# Designing a nanobody against a bacterial RNA-binding protein

The target is a bacterial RNA-binding protein.

Target sequence: MNECDMRVGSIVLSTQGRDKGNYFLVVAVEKGFVYLADGGMRKLSQPKKKNVRHVSDSGKVVDAIAVKLLAKQKVFDSEVKSALRQFQQESGE

Starting nanobody, numbered sequentially along the chain: QVQLVESGGGLVQAGGSLRLSCAASGFTISGYSMAWYRQAPGKEREWVAAIASDGSTTKYADSVKGRFTISRDNAKNTVYLQMNSLKPEDTAVYYCYVNSRGEYWGQGTQVTVSA

Modelled complex:
């Protein structure tokens, strides 16, 4: 049985499609699929559904956002954008 | 398969305390944020508390803040809800919740607070 390690709040890399090479935050998970937002082009209000086979798990989870998402509380696009920028700056070095 | 089993509910007088447990199986809760929800008769299910995967961040609904404490014991694969200073309006079925390869809910445990 294949297990997806990606969770609500995970940062993932798209490996397929027009957004290949971009990082996203997982805002929801269902069997075989993740819902992605970046707070910029892909806003929280219109997350992109992607097959888990088309993303790669970075191993980073943004806990502060994950807790809010589980609570179904408001998360701003700017929070997502900032978390992704911080992750990319830390990883780019 | 992922299973969540709540326990510890019961009948208690106003001002009393209860501790709920949510035993998880089919996955390891370390690495996952977890939450408690509740549903009173005739009302929609409402969020109560959430806890980050490492326990570092907790959040509470305003109605329970200062009275309820969420905690986790990753070694026992269990999440807890300590409920103090209980009020009749806390009467509800309490559900444990996780999003791990989908949304999973426990079957719930009844909490009844008598005046």
């Amino acid at each position: 049985m294949n297990e997806c390690d990606m969770r609500v709040g995970s940062i993932v890399l798209s490996t397929q499609g027009r957004d290949k090479g971009n990082y996203f935050l997982v805002v929801a998970v269902e069997k075989g699929f993740v819902y992605l937002a970046d707070g910029g082009m892909r806003k929280l209000s219109q997350p992109k559904k992607k097959n888990v086979r088309h993303v790669s798990d970075s191993g980073k989870v943004v806990d502060a956002i994950a807790v809010k998402l589980l609570a179904k509380q408001k998360v701003f696009d700017s929070e997502v954008k900032s978390a992704l920028r911080q992750f990319q700056q830390e990883s780019g070095e | 398969q992922v299973q969540l089993v709540e326990s510890g509910g019961g009948l208690v007088q106003a001002g009393g305390s209860l501790r709920l447990s949510c035993a998880a199986s089919g996955f390891t809760i370390s690495g996952y944020s977890m939450a408690w929800y509740r549903q009173a008769p005739g009302k929609e299910r409402e969020w109560v508390a959430a806890i980050a995967s490492d326990g570092s961040t907790t959040k509470y609904a305003d109605s329970v803040k200062g009275r309820f404490t969420i905690s986790r014991d990753n070694a026992k694969n269990t999440v807890y809800l300590q409920m103090n200073s209980l009020k009749p309006e806390d009467t509800a079925v309490y559900y444990c919740y996780v999003n791990s390869r989908g949304e999973y809910w426990g079957q719930g445990t009844q909490v009844t607070v008598s005046a």

However plausible they seem, all structures and binding effects here are computed predictions, not measurements.

## 1. G102D

Problem: What happens when G102D puts an acidic side chain into the binder's CDR3?

Solution: Predicted affinity is essentially unchanged, so the starting nanobody remains the working design. G102 grazes target V29 and E30, whereas D102 finds no lasting partner and the pose shifts. Binder F27 and Y32 now meet target M1, and Y32 hydrogen-bonds to target D5. Contacts with target K68 and Q73 disappear, as does a salt bridge to K72, perhaps cancelling the gains.

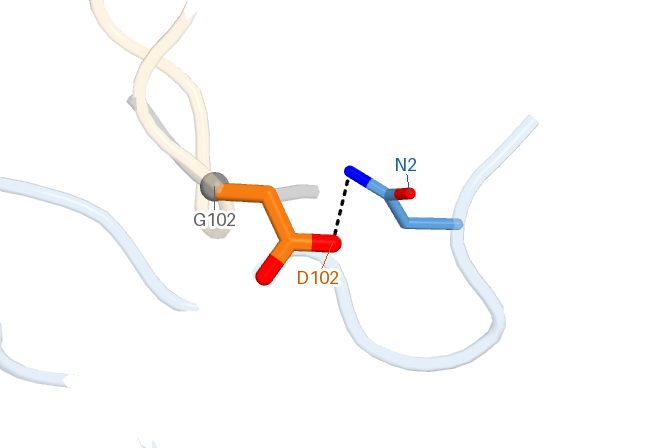
G102D near target N2, with the old binder laid onto the new pose, the old residue in gray, the new in orange and the target in blue. Only one of the repeated predictions is pictured each time, with dashes for its possible hydrogen bonds; the text counts only contacts that most of the models share.

## 2. A52S

Problem: How does the binder respond to A52S, which adds a hydroxyl in CDR2?

Solution: The swap is expected to enhance affinity and enters the working design. Both residues rest against target D63, and a small polar group plausibly suits that carboxylate better than a methyl. Nearby, binder T57 gains contact with target V67, while binder S53 loses its hydrogen bond to target D63.

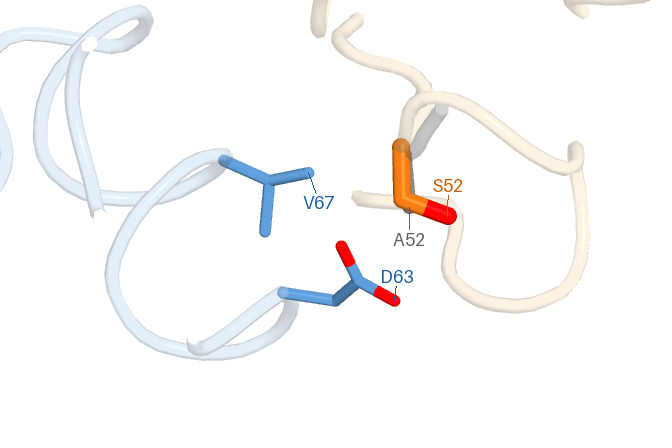
A52S beside target D63 and V67.

## 3. A35V

Problem: What does A35V, a branched side chain in CDR1, do?

Solution: This variant comes out far behind in the prediction, and A35 stays. Alanine only brushes target L70, while valine presses against it. Binder S53 regains its hydrogen bond to target D63, but binder T57 loses target V67. The added bulk may prevent the neighboring surfaces from seating well.

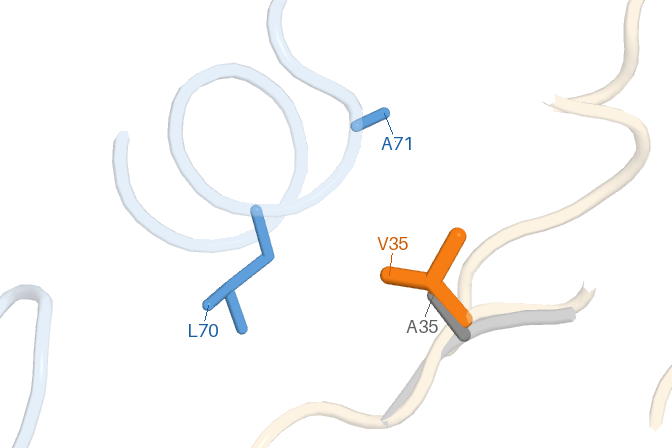
A35V with target L70 and A71.

## 4. R101Y

Problem: R101Y trades a positive charge in CDR3 for an aromatic ring. What follows?

Solution: The predicted effect is negative, so R101 is retained. Its backbone hydrogen-bonds to the backbone of target K31, whereas Y101 merely skims target V29, E30 and K31. Losing that bond is a likely cost: a side chain can influence how its backbone lines up.

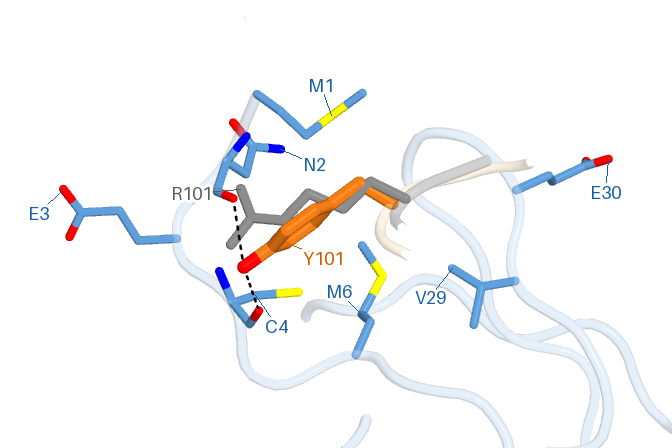
R101Y with target M1 through C4, M6, V29 and E30.

## 5. G102L

Problem: How does G102L, a large hydrophobic residue in CDR3, fare?

Solution: By the model, it is far less likely to bind, and glycine stays. G102 lies lightly against target V29, E30 and K31; with leucine, the binder cannot be placed reliably. Since aspartate here shifts the pose, the original arrangement may need glycine's small size or flexibility.

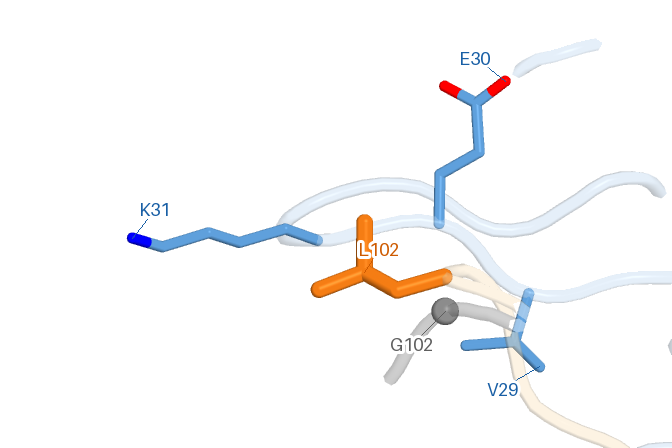
G102L laid onto the earlier design's pose, near target V29, E30 and K31.

## 6. N99L

Problem: What is the effect of N99L, which replaces a CDR3 amide with a hydrocarbon?

Solution: It is expected to reduce affinity and is dropped. Both residues sit against target V8, so the contacts do not explain the loss. A hydrophobic neighbor is no guarantee that a hydrophobic swap will help.

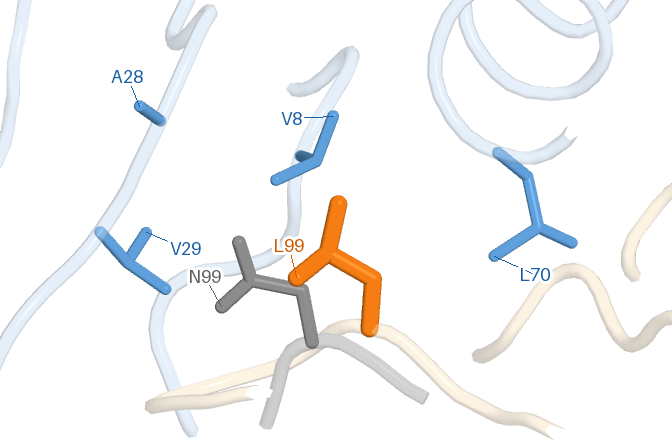
N99L among target V8, A28, V29 and L70.

## 7. T57V

Problem: T57V exchanges a hydroxyl for a methyl in CDR2. How does it compare?

Solution: The variant comes out ahead in the prediction and becomes the working design. T57 leans on target V67; V57 keeps that contact and also reaches target D63. With nearly the same shape as threonine, valine probably offers the target's V67 a better nonpolar partner.

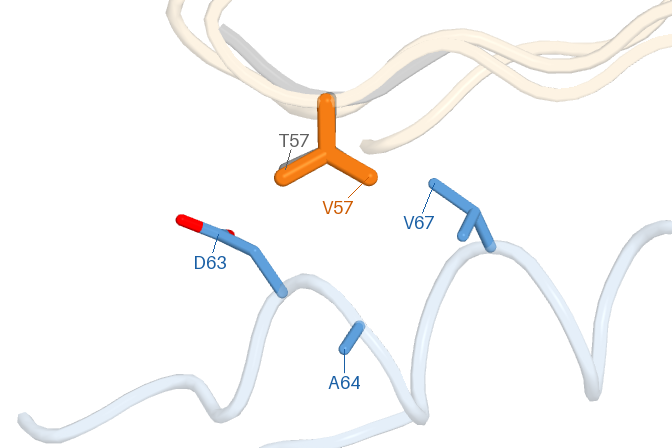
T57V beside target D63, A64 and V67.

## 8. A35F, S52N, V57Y and N99Y

Problem: What happens when A35F, S52N, V57Y and N99Y enlarge side chains across all three CDRs?

Solution: The predicted effect is strongly negative, and none is kept. In the working design, binder A35 lies near target L70, S52 meets target D63, V57 meets target D63 and V67, and N99 meets target V8. The variant has no dependable binding geometry. Crowding is plausible, given A35V, but no single swap can be blamed.

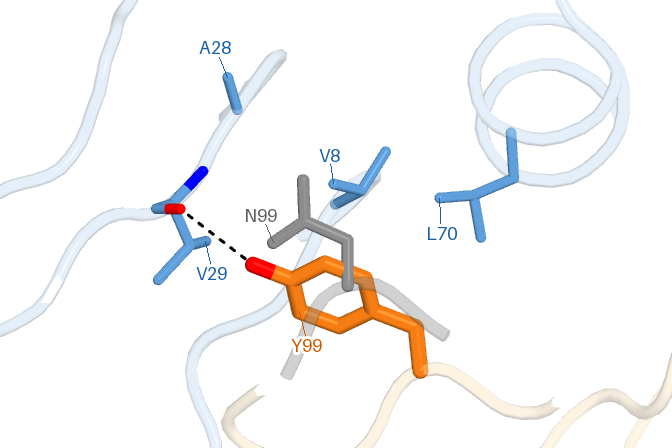
N99Y, one of the combined swaps, with target V8, A28, V29 and L70.

## 9. S33A

Problem: What comes of removing a CDR1 hydroxyl with S33A?

Solution: The prediction is about level, so the working design keeps S33. Serine and alanine both lie against target L70, suggesting that the hydroxyl adds little to this contact.

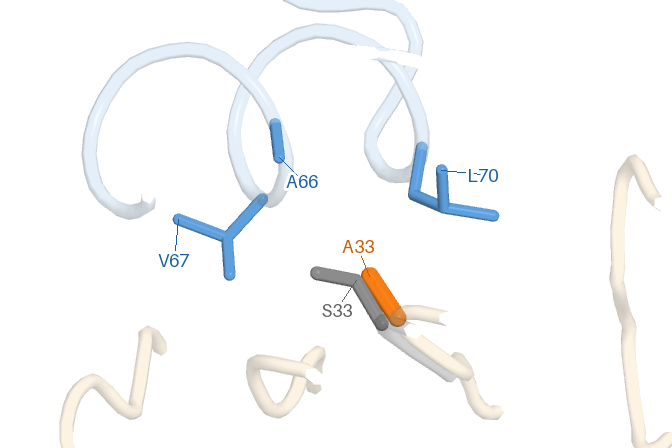
S33A with target A66, V67 and L70.

## 10. Y32L, A35G, D54N and N99D

Problem: How do Y32L and A35G in CDR1, D54N in CDR2 and N99D in CDR3 act together?

Solution: They are expected to reduce affinity sharply and are all discarded. Beforehand, binder Y32 rests on target R7, A35 brushes target L70, D54 sits near the like-charged target D63, and N99 touches target V8. Afterward, no trustworthy pose emerges. Losing the aromatic ring or putting a charge beside valine could outweigh any relief of repulsion, but these effects cannot be separated.

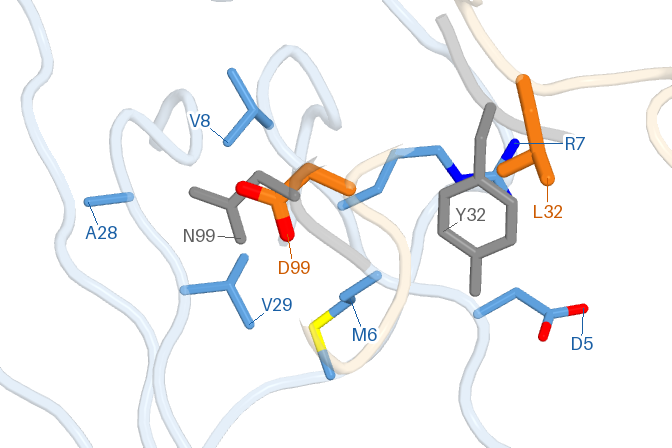
N99D and Y32L with target D5 through V8, A28 and V29.

## 11. S100I

Problem: What does the larger, nonpolar side chain of S100I do in CDR3?

Solution: The binder is about as likely to bind as before, by the model, and S100 stays. Neither residue holds a consistent target contact, which may explain the indifference.

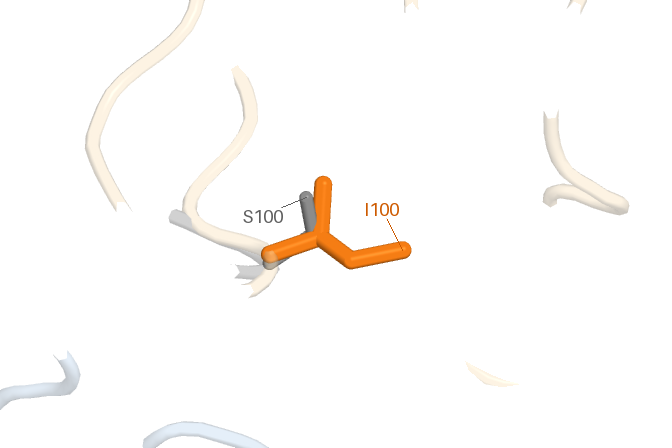
S100I, with no target residue close enough to be drawn.

## 12. S53M

Problem: S53M introduces a long, flexible side chain in CDR2. What is the result?

Solution: It falls behind in the prediction and is set aside. S53 has a glancing contact with target D63, while methionine settles against target V61. That new contact may not repay the cost of restraining a flexible chain and removing a polar group near an acid.

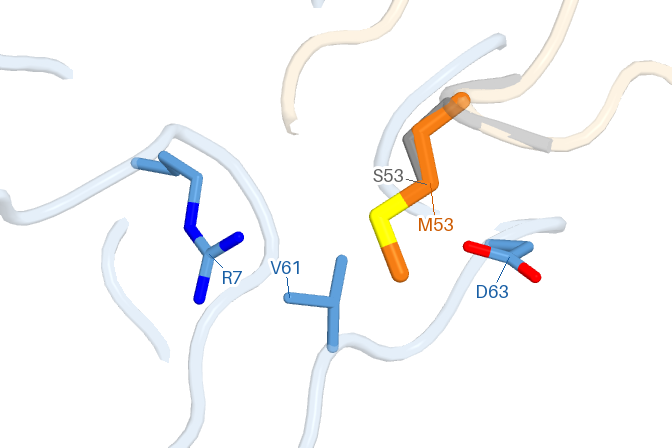
S53M with target R7, V61 and D63.

## 13. G31P

Problem: How does G31P, which restricts the CDR1 backbone, affect the binder?

Solution: The predicted effect is positive, and P31 joins the working design. Both residues only graze target R7, and binder G102 loses a backbone hydrogen bond with target V29, so contacts do not account for the gain. Proline may instead hold the loop in a shape suited to binding.

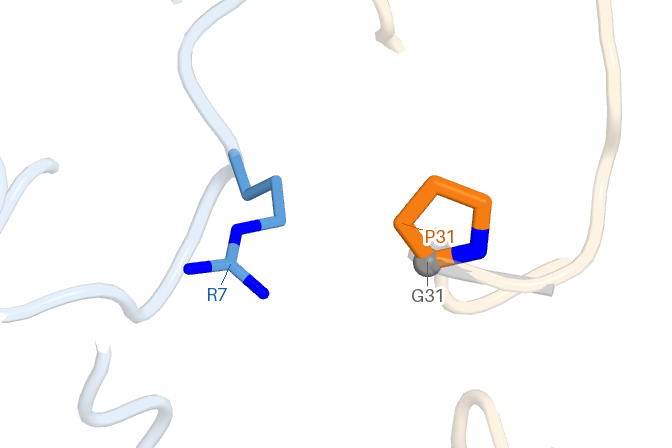
G31P near target R7.

## 14. N99I

Problem: What happens with N99I, a beta-branched hydrocarbon in CDR3?

Solution: Expected affinity hardly moves, leaving N99 in place. Isoleucine contacts target V8, just as asparagine and leucine do. Because leucine fares worse and isoleucine does not, shape seems to matter here beyond hydrophobicity.

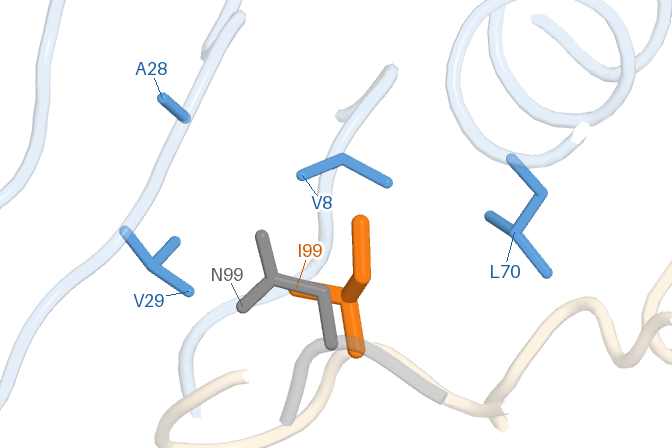
N99I among target V8, A28, V29 and L70.

## 15. Y32T

Problem: Y32T replaces a CDR1 ring with a short polar side chain. How does it fare?

Solution: The model makes this variant less likely to bind, so Y32 stays. Threonine still contacts target R7, but probably cannot match the broad face that tyrosine offers arginine. Binder R101 gains a salt bridge to target E3 and binder G102 recovers its backbone bond with target V29, yet these do not compensate.

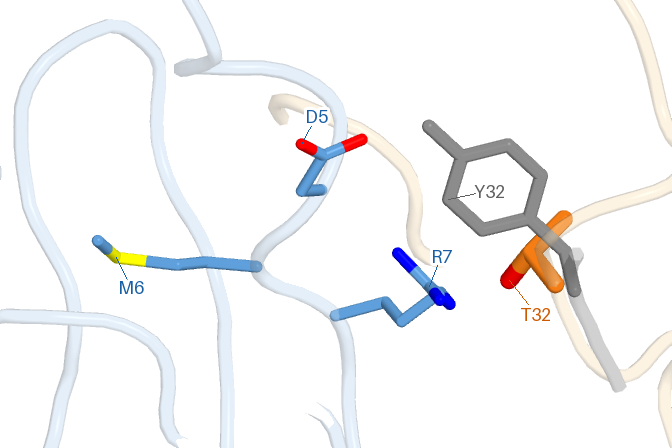
Y32T with target D5, M6 and R7.

## 16. S33A, D54T, N99I and S100I

Problem: What results from combining S33A in CDR1, D54T in CDR2, and N99I and S100I in CDR3?

Solution: Together they are expected to enhance affinity, and all four enter the working design. Binder A33 preserves the contact with target L70. T54 has no persistent partner, but removes the negative charge that D54 held near target D63. I99 keeps target V8 and adds target L70. I100 brushes target D5 as well as M6 and V29, which serine already skims in the preceding design.

Reduced repulsion and fuller hydrophobic contact are both plausible causes. Three of these swaps are neutral alone in earlier designs, but D54T is never tested alone, so the credit belongs to the set.

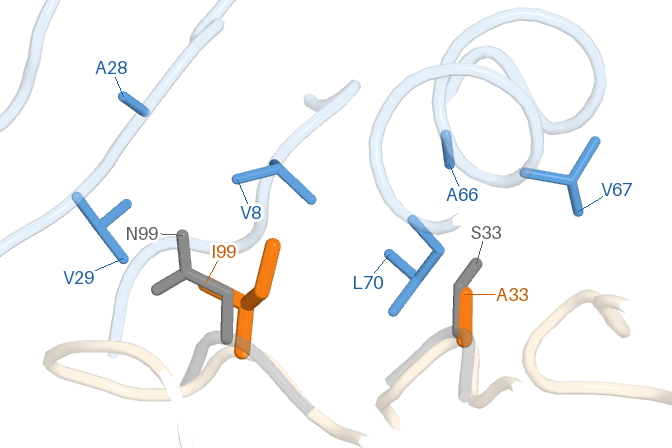
N99I and S33A with target V8, A28, V29, A66, V67 and L70.

## 17. E103D

Problem: What does shortening a CDR3 acid with E103D do?

Solution: The predicted effect is neutral, and E103 is retained. Glutamate forms a salt bridge with target K72, which aspartate scarcely reaches. That bridge may therefore contribute little overall.

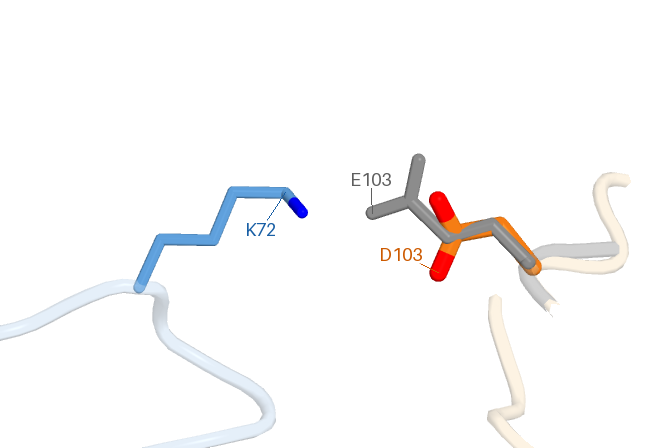
E103D beside target K72.

## The resulting design

Variant 16 is the best overall and comes out far ahead of the starting nanobody in the prediction, with a confidently modelled interface. It carries G31P, S33A, A52S, D54T, T57V, N99I and S100I.

Final sequence: QVQLVESGGGLVQAGGSLRLSCAASGFTISPYAMAWYRQAPGKEREWVAAISSTGSVTKYADSVKGRFTISRDNAKNTVYLQMNSLKPEDTAVYYCYVIIRGEYWGQGTQVTVSA

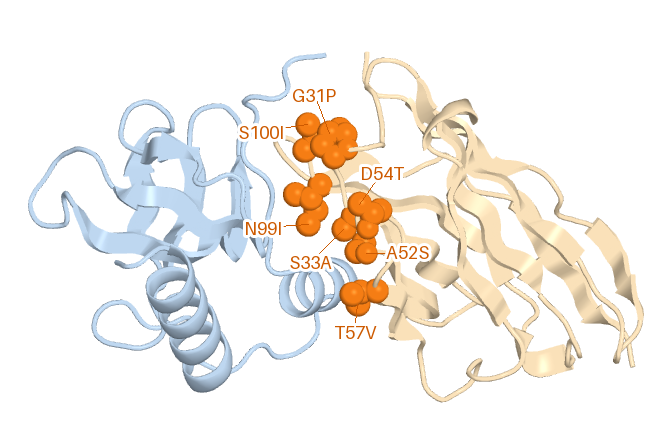
The final complex, with the target in pale blue, the binder in pale orange and side chains that differ from the start as orange spheres.

## What this target wants from a binder

The predictions favor a close, mostly nonpolar fit around the target's helical residues V67 and L70. Binder A33, A35, Y97 and I99 surround target L70, with I99 also reaching target V8, while binder A50, V57 and K59 cover target V67. Alanine is preferred to valine at binder position 35, valine to threonine at 57, and isoleucine to leucine at 99. Near target D63, the favored binder has small, uncharged polar residues: S52, S53 and, as part of a combination, T54.

Against the target's loops, the model favors an aromatic binder Y32 on target R7, preceded by proline. Binder R101 supplies a salt bridge to target D5 and a backbone bond to target K31, with glycine following it. Binder Y37 hydrogen-bonds to the backbone of target L70, W47 covers target A71 and Q73, and Y97 hydrogen-bonds to target K72, although no swap tests these three.

The predictions argue against added bulk at binder positions 35 and 53, leucine at 99 or 102, threonine at 32, tyrosine at 101, and enlarging several central side chains at once. Positions 33, 100 and 103 tolerate the alternatives tried.